# Mutating a minibinder against a phage gp6-like head-tail connector protein

Target, a gp6-like head-tail connector protein from Bacillota (possibly one domain of it): MTTKETVLQILESWLGYDAISDINIIEYMIDAETQHILNDINQKELPSELQHVLVYRVIGSYITTNKNKLIEADGEMASSIKMGDTEVQFKGTDKASRLQELDTALSGYGRGDLACFRRLRW

Starting minibinder, 87 residues: NLPPNEIVFELNLKPDDEDFPFIMRMMLRRVRRTAKKEGTATVVIKNRGKTRTFTFSKDDSSRDIIRRLLSAFLDKVDDSDVDKVLQ

Backbone model:
Amino acid sequence: MTTKETVLQILESWLGYDAISDINIIEYMIDAETQHILNDINQKELPSELQHVLVYRVIGSYITTNKNKLIEADGEMASSIKMGDTEVQFKGTDKASRLQELDTALSGYGRGDLACFRRLRW
Amino acid sequence: NLPPNEIVFELNLKPDDEDFPFIMRMMLRRVRRTAKKEGTATVVIKNRGKTRTFTFSKDDSSRDIIRRLLSAFLDKVDDSDVDKVLQ
Repeated sequence: MTTKETVLQILESWLGYDAISDINIIEYMIDAETQHILNDINQKELPSELQHVLVYRVIGSYITTNKNKLIEADGEMASSIKMGDTEVQFKGTDKASRLQELDTALSGYGRGDLACFRRLRW
Repeated sequence: NLPPNEIVFELNLKPDDEDFPFIMRMMLRRVRRTAKKEGTATVVIKNRGKTRTFTFSKDDSSRDIIRRLLSAFLDKVDDSDVDKVLQ
């Protein structure tokens, strides 16, 4: 299953939202986030251990960019979301506040994970 | 302001795109979820300058739904096309 397929499935699972019409934009976001991570860790290829970091950062970027559209959409958000050891129990009662909570939780996801794979430059 | 049973897909999708079967399966899931909730689902597919509209009920099989949705992208739909989507 490709990275874009995983992103689309997670958006549907978490938000009840089909992002199929944005698949090309999501592919661009995947490419951009991949390059950001590679630059951060000073490597040419993404370690498989960081694939989940890429996925969650892409989802965060999608939510940030498309927040108004997601607020207006009919889909129901999951009541809680688990990302590895982190669980988000939504405190807000409306979709806008819950999306903001999720956006905050995804901001800079995996910073510690990236540090474990960073190569030094000479 | 769409009726609650109406789904609009705005796409730029070709049948030979590598993610075509995956996108068809996601469309199926959305259609079935809506038809189950609302009794029917009206699907408008806008793709590459063409518009196609379908109505489904909660009792339509996944195979029948996919066959009809595929007709928005293929000139002729046979059982192998449906099988590729449904695995």

The site combined target helix residues K4, E5, L8, Q9, E12, I23, N24 and E27 with loop residues M1, T2, D18, I20 and S21. It offered a small hydrophobic patch among mostly acidic and polar groups, which the binder approached with its first strand and first helix.

All structures and binding outcomes here were computed, not measured. A script chose the mutations, and each variant was compared with the parent sequence, meaning the best design up to that point.

## Variant 1: D19→L, M27→W, R30→H

D19→L, M27→W and R30→H together were predicted to destabilize the complex. In the parent's helix, D19 had formed a salt bridge with target K4, R30 had paired with target D18, and M27 had grazed target I20. The variant had no reliable placement. Lost charges or tryptophan's bulk could have been responsible.

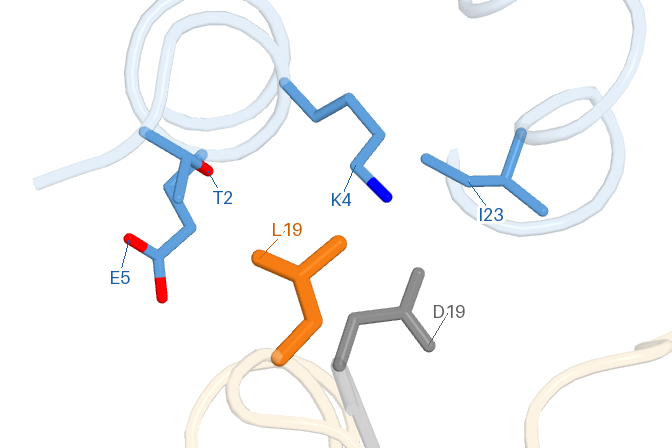
D19→L near target T2, K4, E5 and I23, with the old side chain gray, the new one orange and target residues blue. In every panel, a dashed line is a polar contact in that particular model; the text counts only contacts that most of the models share.

## Variant 2: R30→K

With R30→K alone, the design was expected to be a weaker binder, and its position on the target became uncertain. Lysine kept the positive charge, so the salt bridge to target D18 may have depended on arginine's longer reach and broad guanidinium group.

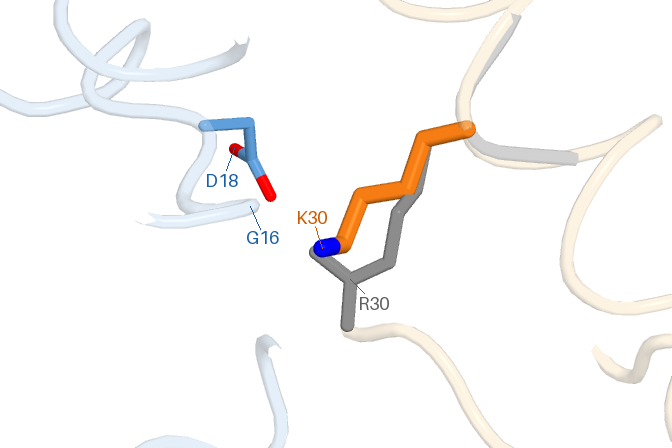
R30→K, overlaid on the parent's pose, with target G16 and D18.

## Variant 3: L11→R, M26→Y, R29→K

Combining L11→R, M26→Y and R29→K gave a predicted destabilization. On the binder, strand residue L11 had rested on target I20, helix residue M26 had spanned target L8, E12 and I20, and R29 had paired with target E12. No dependable arrangement emerged, leaving altered packing and the shorter cation as inseparable explanations.

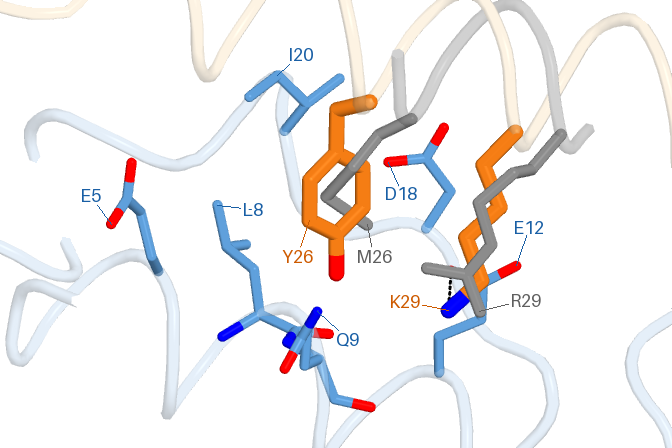
M26→Y and R29→K beside target E5, L8, Q9, E12, D18 and I20.

## Variant 4: D19→F

The D19→F variant was expected to be a weaker binder. Aspartate had paired with target K4 and packed against target I23, whereas the phenylalanine version could not be placed with confidence. A large nonpolar ring probably suited this partly charged edge poorly.

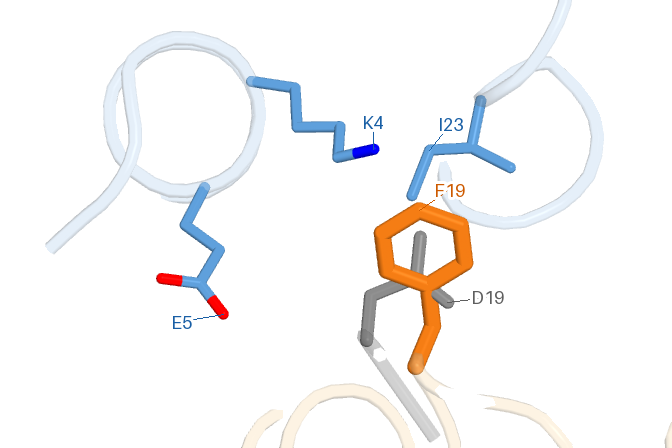
D19→F with target K4, E5 and I23.

## Variant 5: D19→G, R30→A, R33→E

The set D19→G, R30→A and R33→E was predicted to destabilize the complex. It removed the side chains that had formed salt bridges with target K4, D18 and E12, respectively, and the binding geometry was left unresolved. An acid facing target E12 could have been repelled, and glycine could have loosened the binder's helix.

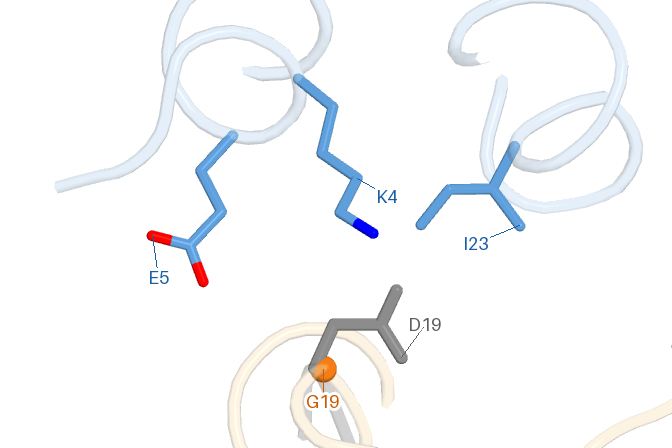
D19→G, superimposed on the parent's pose, near target K4, E5 and I23.

## Variant 6: F22→K

Introducing F22→K made for a weaker expected binder. The ring had projected from the binder's helix onto target E5, L8 and Q9. Although lysine might have paired with target E5, no credible docking was found, suggesting that a broad nonpolar face mattered more here than complementary charge.

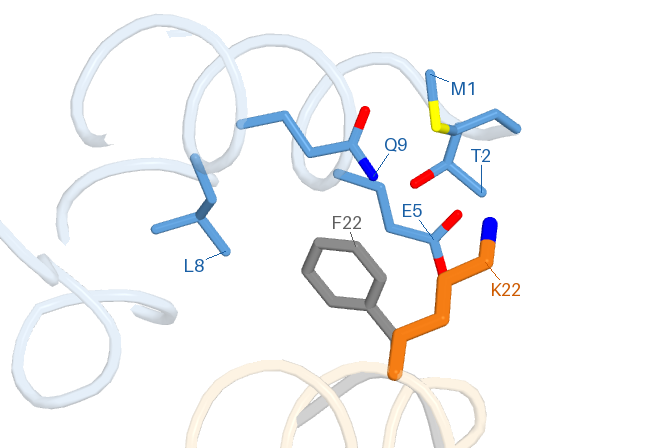
F22→K, laid over the parent's pose, with target M1, T2, E5, L8 and Q9.

## Variant 7: F22→K, M26→K, R33→Y

When F22→K came with M26→K and R33→Y, the prediction was a less stable complex. Lysines replaced the binder side chains covering target L8, and tyrosine could not reproduce the salt bridge to target E12. The placement was unreliable, as with F22→K alone, so little could be learned about the other mutations.

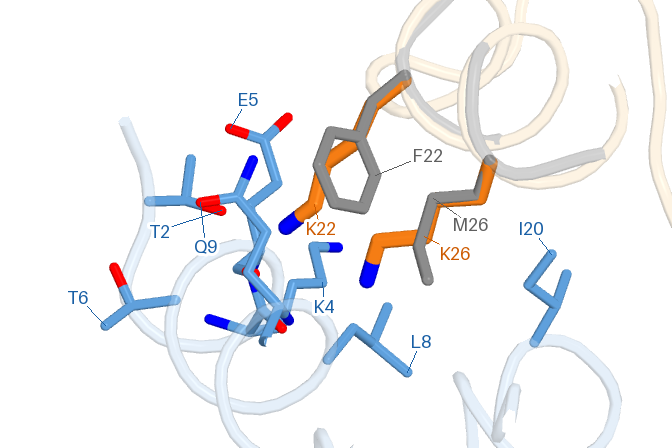
F22→K and M26→K, overlaid on the parent's pose, among target T2, K4, E5, T6, L8, Q9 and I20.

## Variant 8: F22→Y

F22→Y was predicted to destabilize the complex. It added only a hydroxyl to the ring lying on target E5, L8 and Q9, yet the variant had no well-defined pose. The hydroxyl may have lacked room or a hydrogen-bond partner, though no contacts were available to confirm this.

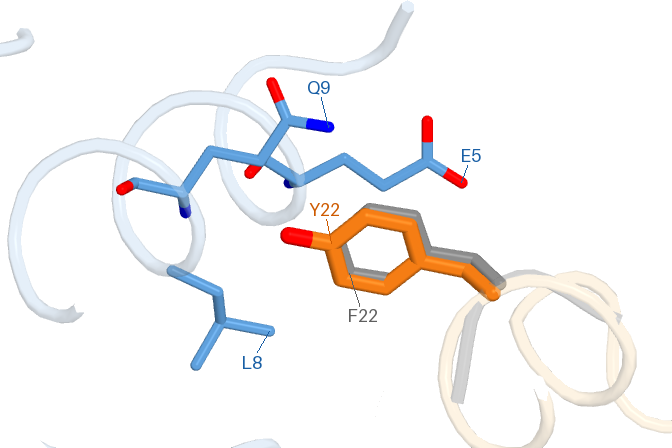
F22→Y, superimposed on the parent's pose, beside target E5, L8 and Q9.

## Variant 9: D19→H, F22→M, R30→E

A design carrying D19→H, F22→M and R30→E was expected to be a weaker binder. It gave up the acid paired with target K4 and the ring over target L8, and reversed the charge facing target D18. Any of these could have contributed, and the model settled on no trustworthy arrangement.

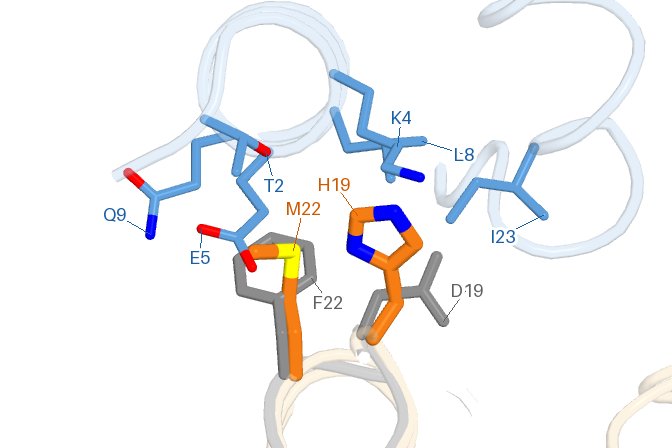
F22→M and D19→H, laid over the parent's pose, near target T2, K4, E5, L8, Q9 and I23.

## Variant 10: L11→E

For L11→E, the calculation pointed to a destabilized complex. Leucine had given the binder's strand a hydrophobic contact with target I20, and with glutamate the pose was uncertain. A carboxylate was plausibly a poor partner for isoleucine, especially on an already acidic target.

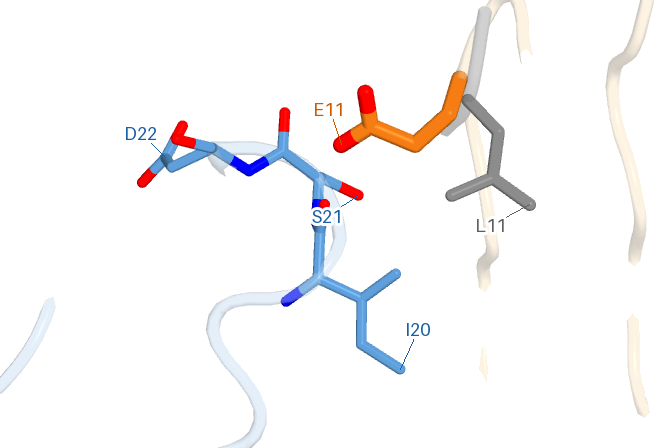
L11→E, overlaid on the parent's pose, with target I20, S21 and D22.

## Variant 11: E6→V

E6→V was predicted to stabilize the complex. Neither residue at this position on the binder's first strand touched the target consistently, so contacts did not explain the gain. Valine's preference for strands, or one less negative charge, may have helped indirectly. The variant became the parent sequence.

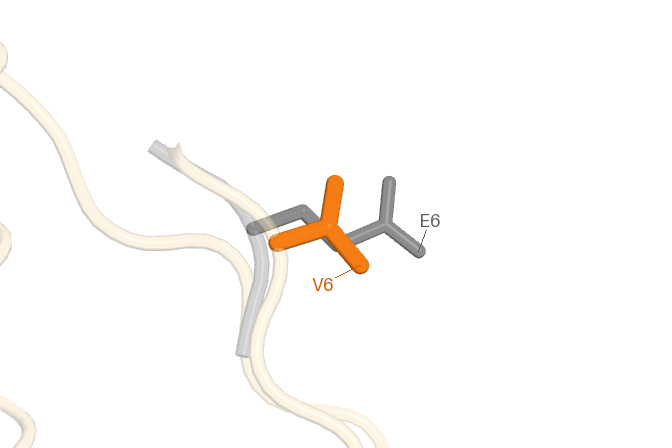
E6→V, with no target residue close enough to be drawn.

## Variant 12: F9→Y

The F9→Y variant was expected to be a much stronger binder. In the current parent, this strand phenylalanine only brushed target D18, I20 and S21. Tyrosine packed against target D18 and I20 and formed a hydrogen bond to the aspartate. Its hydroxyl apparently found a partner that held the ring against the target loop. F9→Y joined E6→V in the parent sequence.

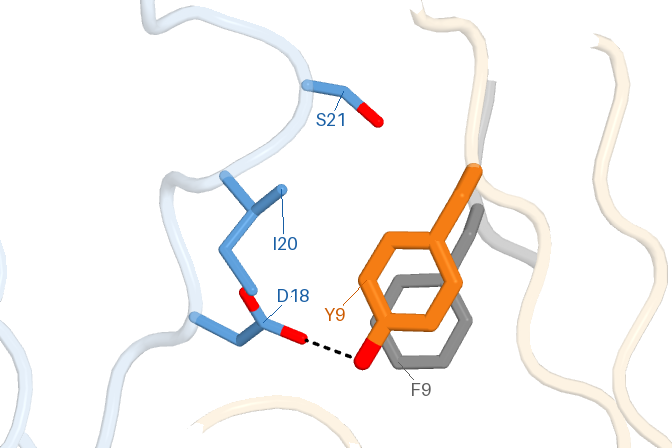
F9→Y beside target D18, I20 and S21.

## Variant 13: V8→I, E18→R, R29→W

Together, V8→I, E18→R and R29→W were predicted to destabilize the complex severely. Binder V8 had lightly touched target S21, and binder loop residue E18 had skimmed target T2 and E5. Losing the salt bridge from R29 to target E12 was a plausible cause, but the variant had no reliable pose and no mutation was isolated.

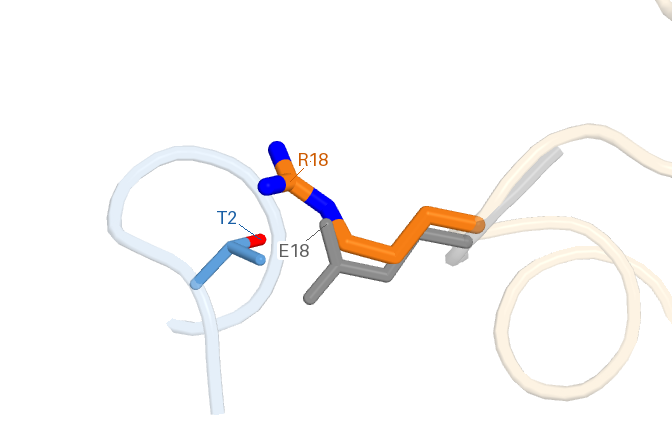
E18→R near target T2.

## Variant 14: L11→Y

With L11→Y, the design was expected to be a far weaker binder, and it could no longer be docked convincingly. Leucine had packed on target I20. Taken with L11→E, this suggested that the position preferred a compact aliphatic side chain to a charged group or a large ring.

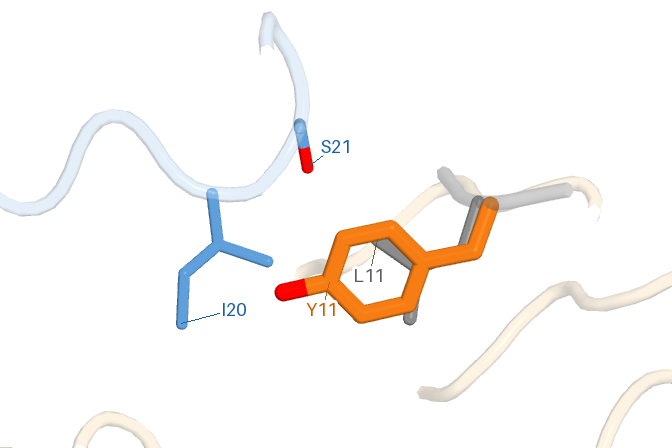
L11→Y, superimposed on the parent's pose, with target I20 and S21.

## Variant 15: E10→S, E18→K, I23→V

A large predicted destabilization followed E10→S, E18→K and I23→V. Binder S10 retained the backbone hydrogen bond to target S21, while binder K18 lost the faint contacts with target T2 and E5. Binder V23 still packed on target I20 but no longer reached target I23, and binder D19 shifted its packing from target E5 to target I23. Thinner hydrophobic packing may have contributed, though the mutations were not separated.

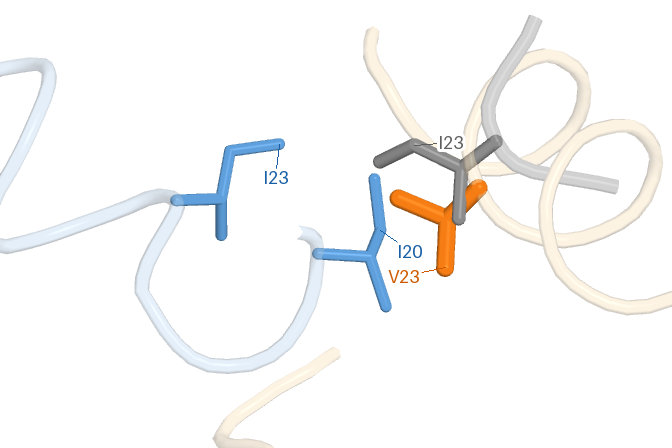
Binder I23→V facing target I20 and I23.

## Variant 16: L11→T, F22→R, R30→K

L11→T, F22→R and R30→K produced a much weaker expected binder. Threonine only grazed target I20, S21 and I23. Arginine formed a salt bridge with target E5 but lost the ring's contact with target L8, and lysine gave up the salt bridge to target D18. Binder M26 also left target I20.

Elsewhere, binder D17 paired with target K4, and binder E18 and S-free position 19, still aspartate, reached target T2. These gains at the edge apparently could not offset the losses nearer the center.

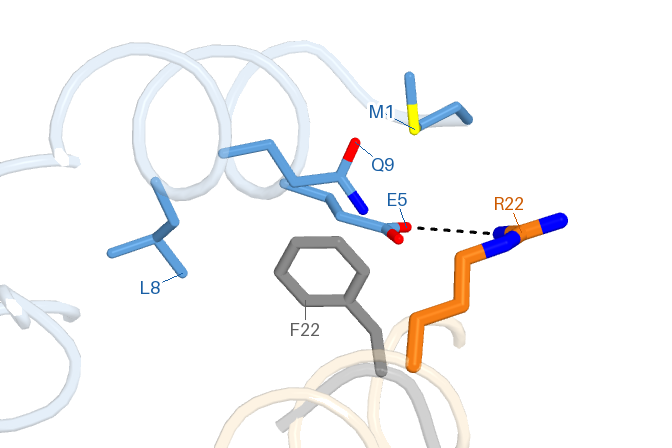
F22→R with target M1, E5, L8 and Q9.

## Variant 17: D16→E

D16→E was predicted to leave the stability of the complex essentially unchanged. This binder loop position had no persistent target contact with either acid, consistent with a conservative change outside the interface. The parent sequence kept D16.

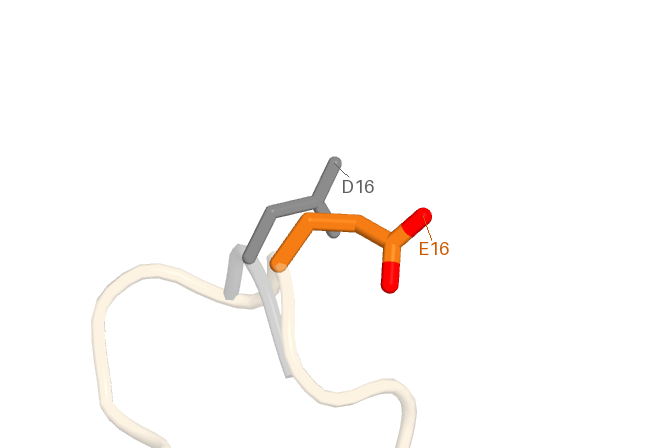
D16→E, with no target residue near enough to be shown.

## Variant 18: Y9→I

Replacing the strand tyrosine, Y9→I, was predicted to destabilize the complex greatly. Isoleucine still packed on target I20 but lost the packing and hydrogen bond with target D18. The backbone hydrogen bond to target S21 passed from binder E10 to V8, binder L11 left target I20, and binder M26 left target E12. A new salt bridge from binder K37 to target D74 did not compensate. Tyrosine therefore seemed to help align the whole strand.

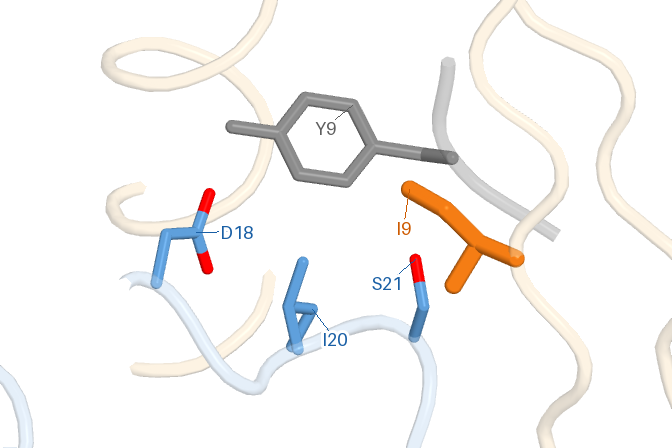
Y9→I beside target D18, I20 and S21.

## Variant 19: L11→V, D19→S, T55→N

The variant with L11→V, D19→S and T55→N was expected to be a stronger binder. Valine preserved the packing on target I20, and position 55, on the binder's third strand, remained without a steady contact. Binder D19 had paired with target K4 but also lain near the like-charged target E5. Serine instead formed hydrogen bonds to target T2 and E5 and still packed on the glutamate.

Binder D17 took over the salt bridge to target K4, although it now sat near acidic target E27, and binder E18 packed on target T2. Relieved repulsion was a reasonable explanation, but no single mutation could be credited. All three were retained.

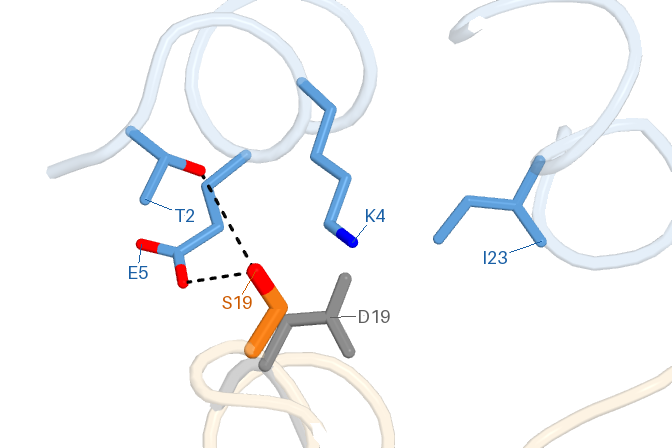
D19→S with target T2, K4, E5 and I23.

## The final design

Variant 19 was the best design overall, carrying E6→V, F9→Y, L11→V, D19→S and T55→N. It had a confidently modelled interface and was expected to be a much stronger binder than the starting design.

Final sequence: NLPPNVIVYEVNLKPDDESFPFIMRMMLRRVRRTAKKEGTATVVIKNRGKTRTFNFSKDDSSRDIIRRLLSAFLDKVDDSDVDKVLQ

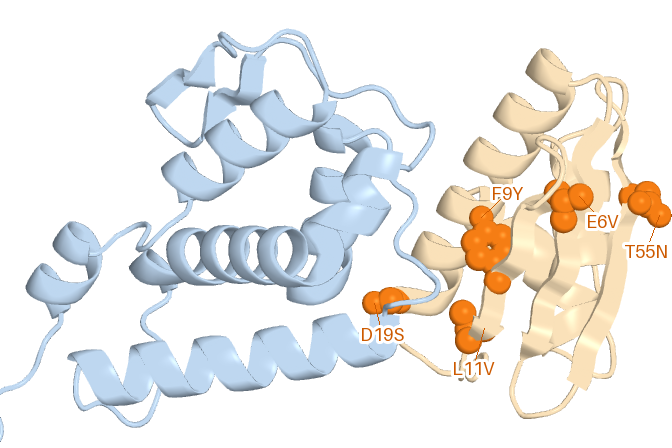
The whole final complex, with the target pale blue, the binder pale orange and side chains that differ from the start as orange spheres.

## What this target wants from a binder

The predictions favored nonpolar cover over target L8, I20 and I23, supplied by F22, I23, M26 and M27 on the binder's helix. Position 22 did best as phenylalanine, with even tyrosine disfavored. On the binder's strand, they favored tyrosine at position 9, which both packed on target I20 and hydrogen-bonded to target D18. Position 10 contributed its backbone to target S21, and position 11 suited leucine or valine.

Around this core, the preferred designs kept binder R30 against target D18 and binder R29 and R33 against target E12. Lysine was a poor substitute at position 30, while the other arginines were changed only in combinations. Near target T2, K4 and E5, a small polar residue suited binder position 19, with an acid at position 19 or 17 pairing with the lysine.

The predictions argued against charged or aromatic residues at binder position 11, a bulky ring at position 19, and trading hydrophobic packing at position 22 for a positive charge.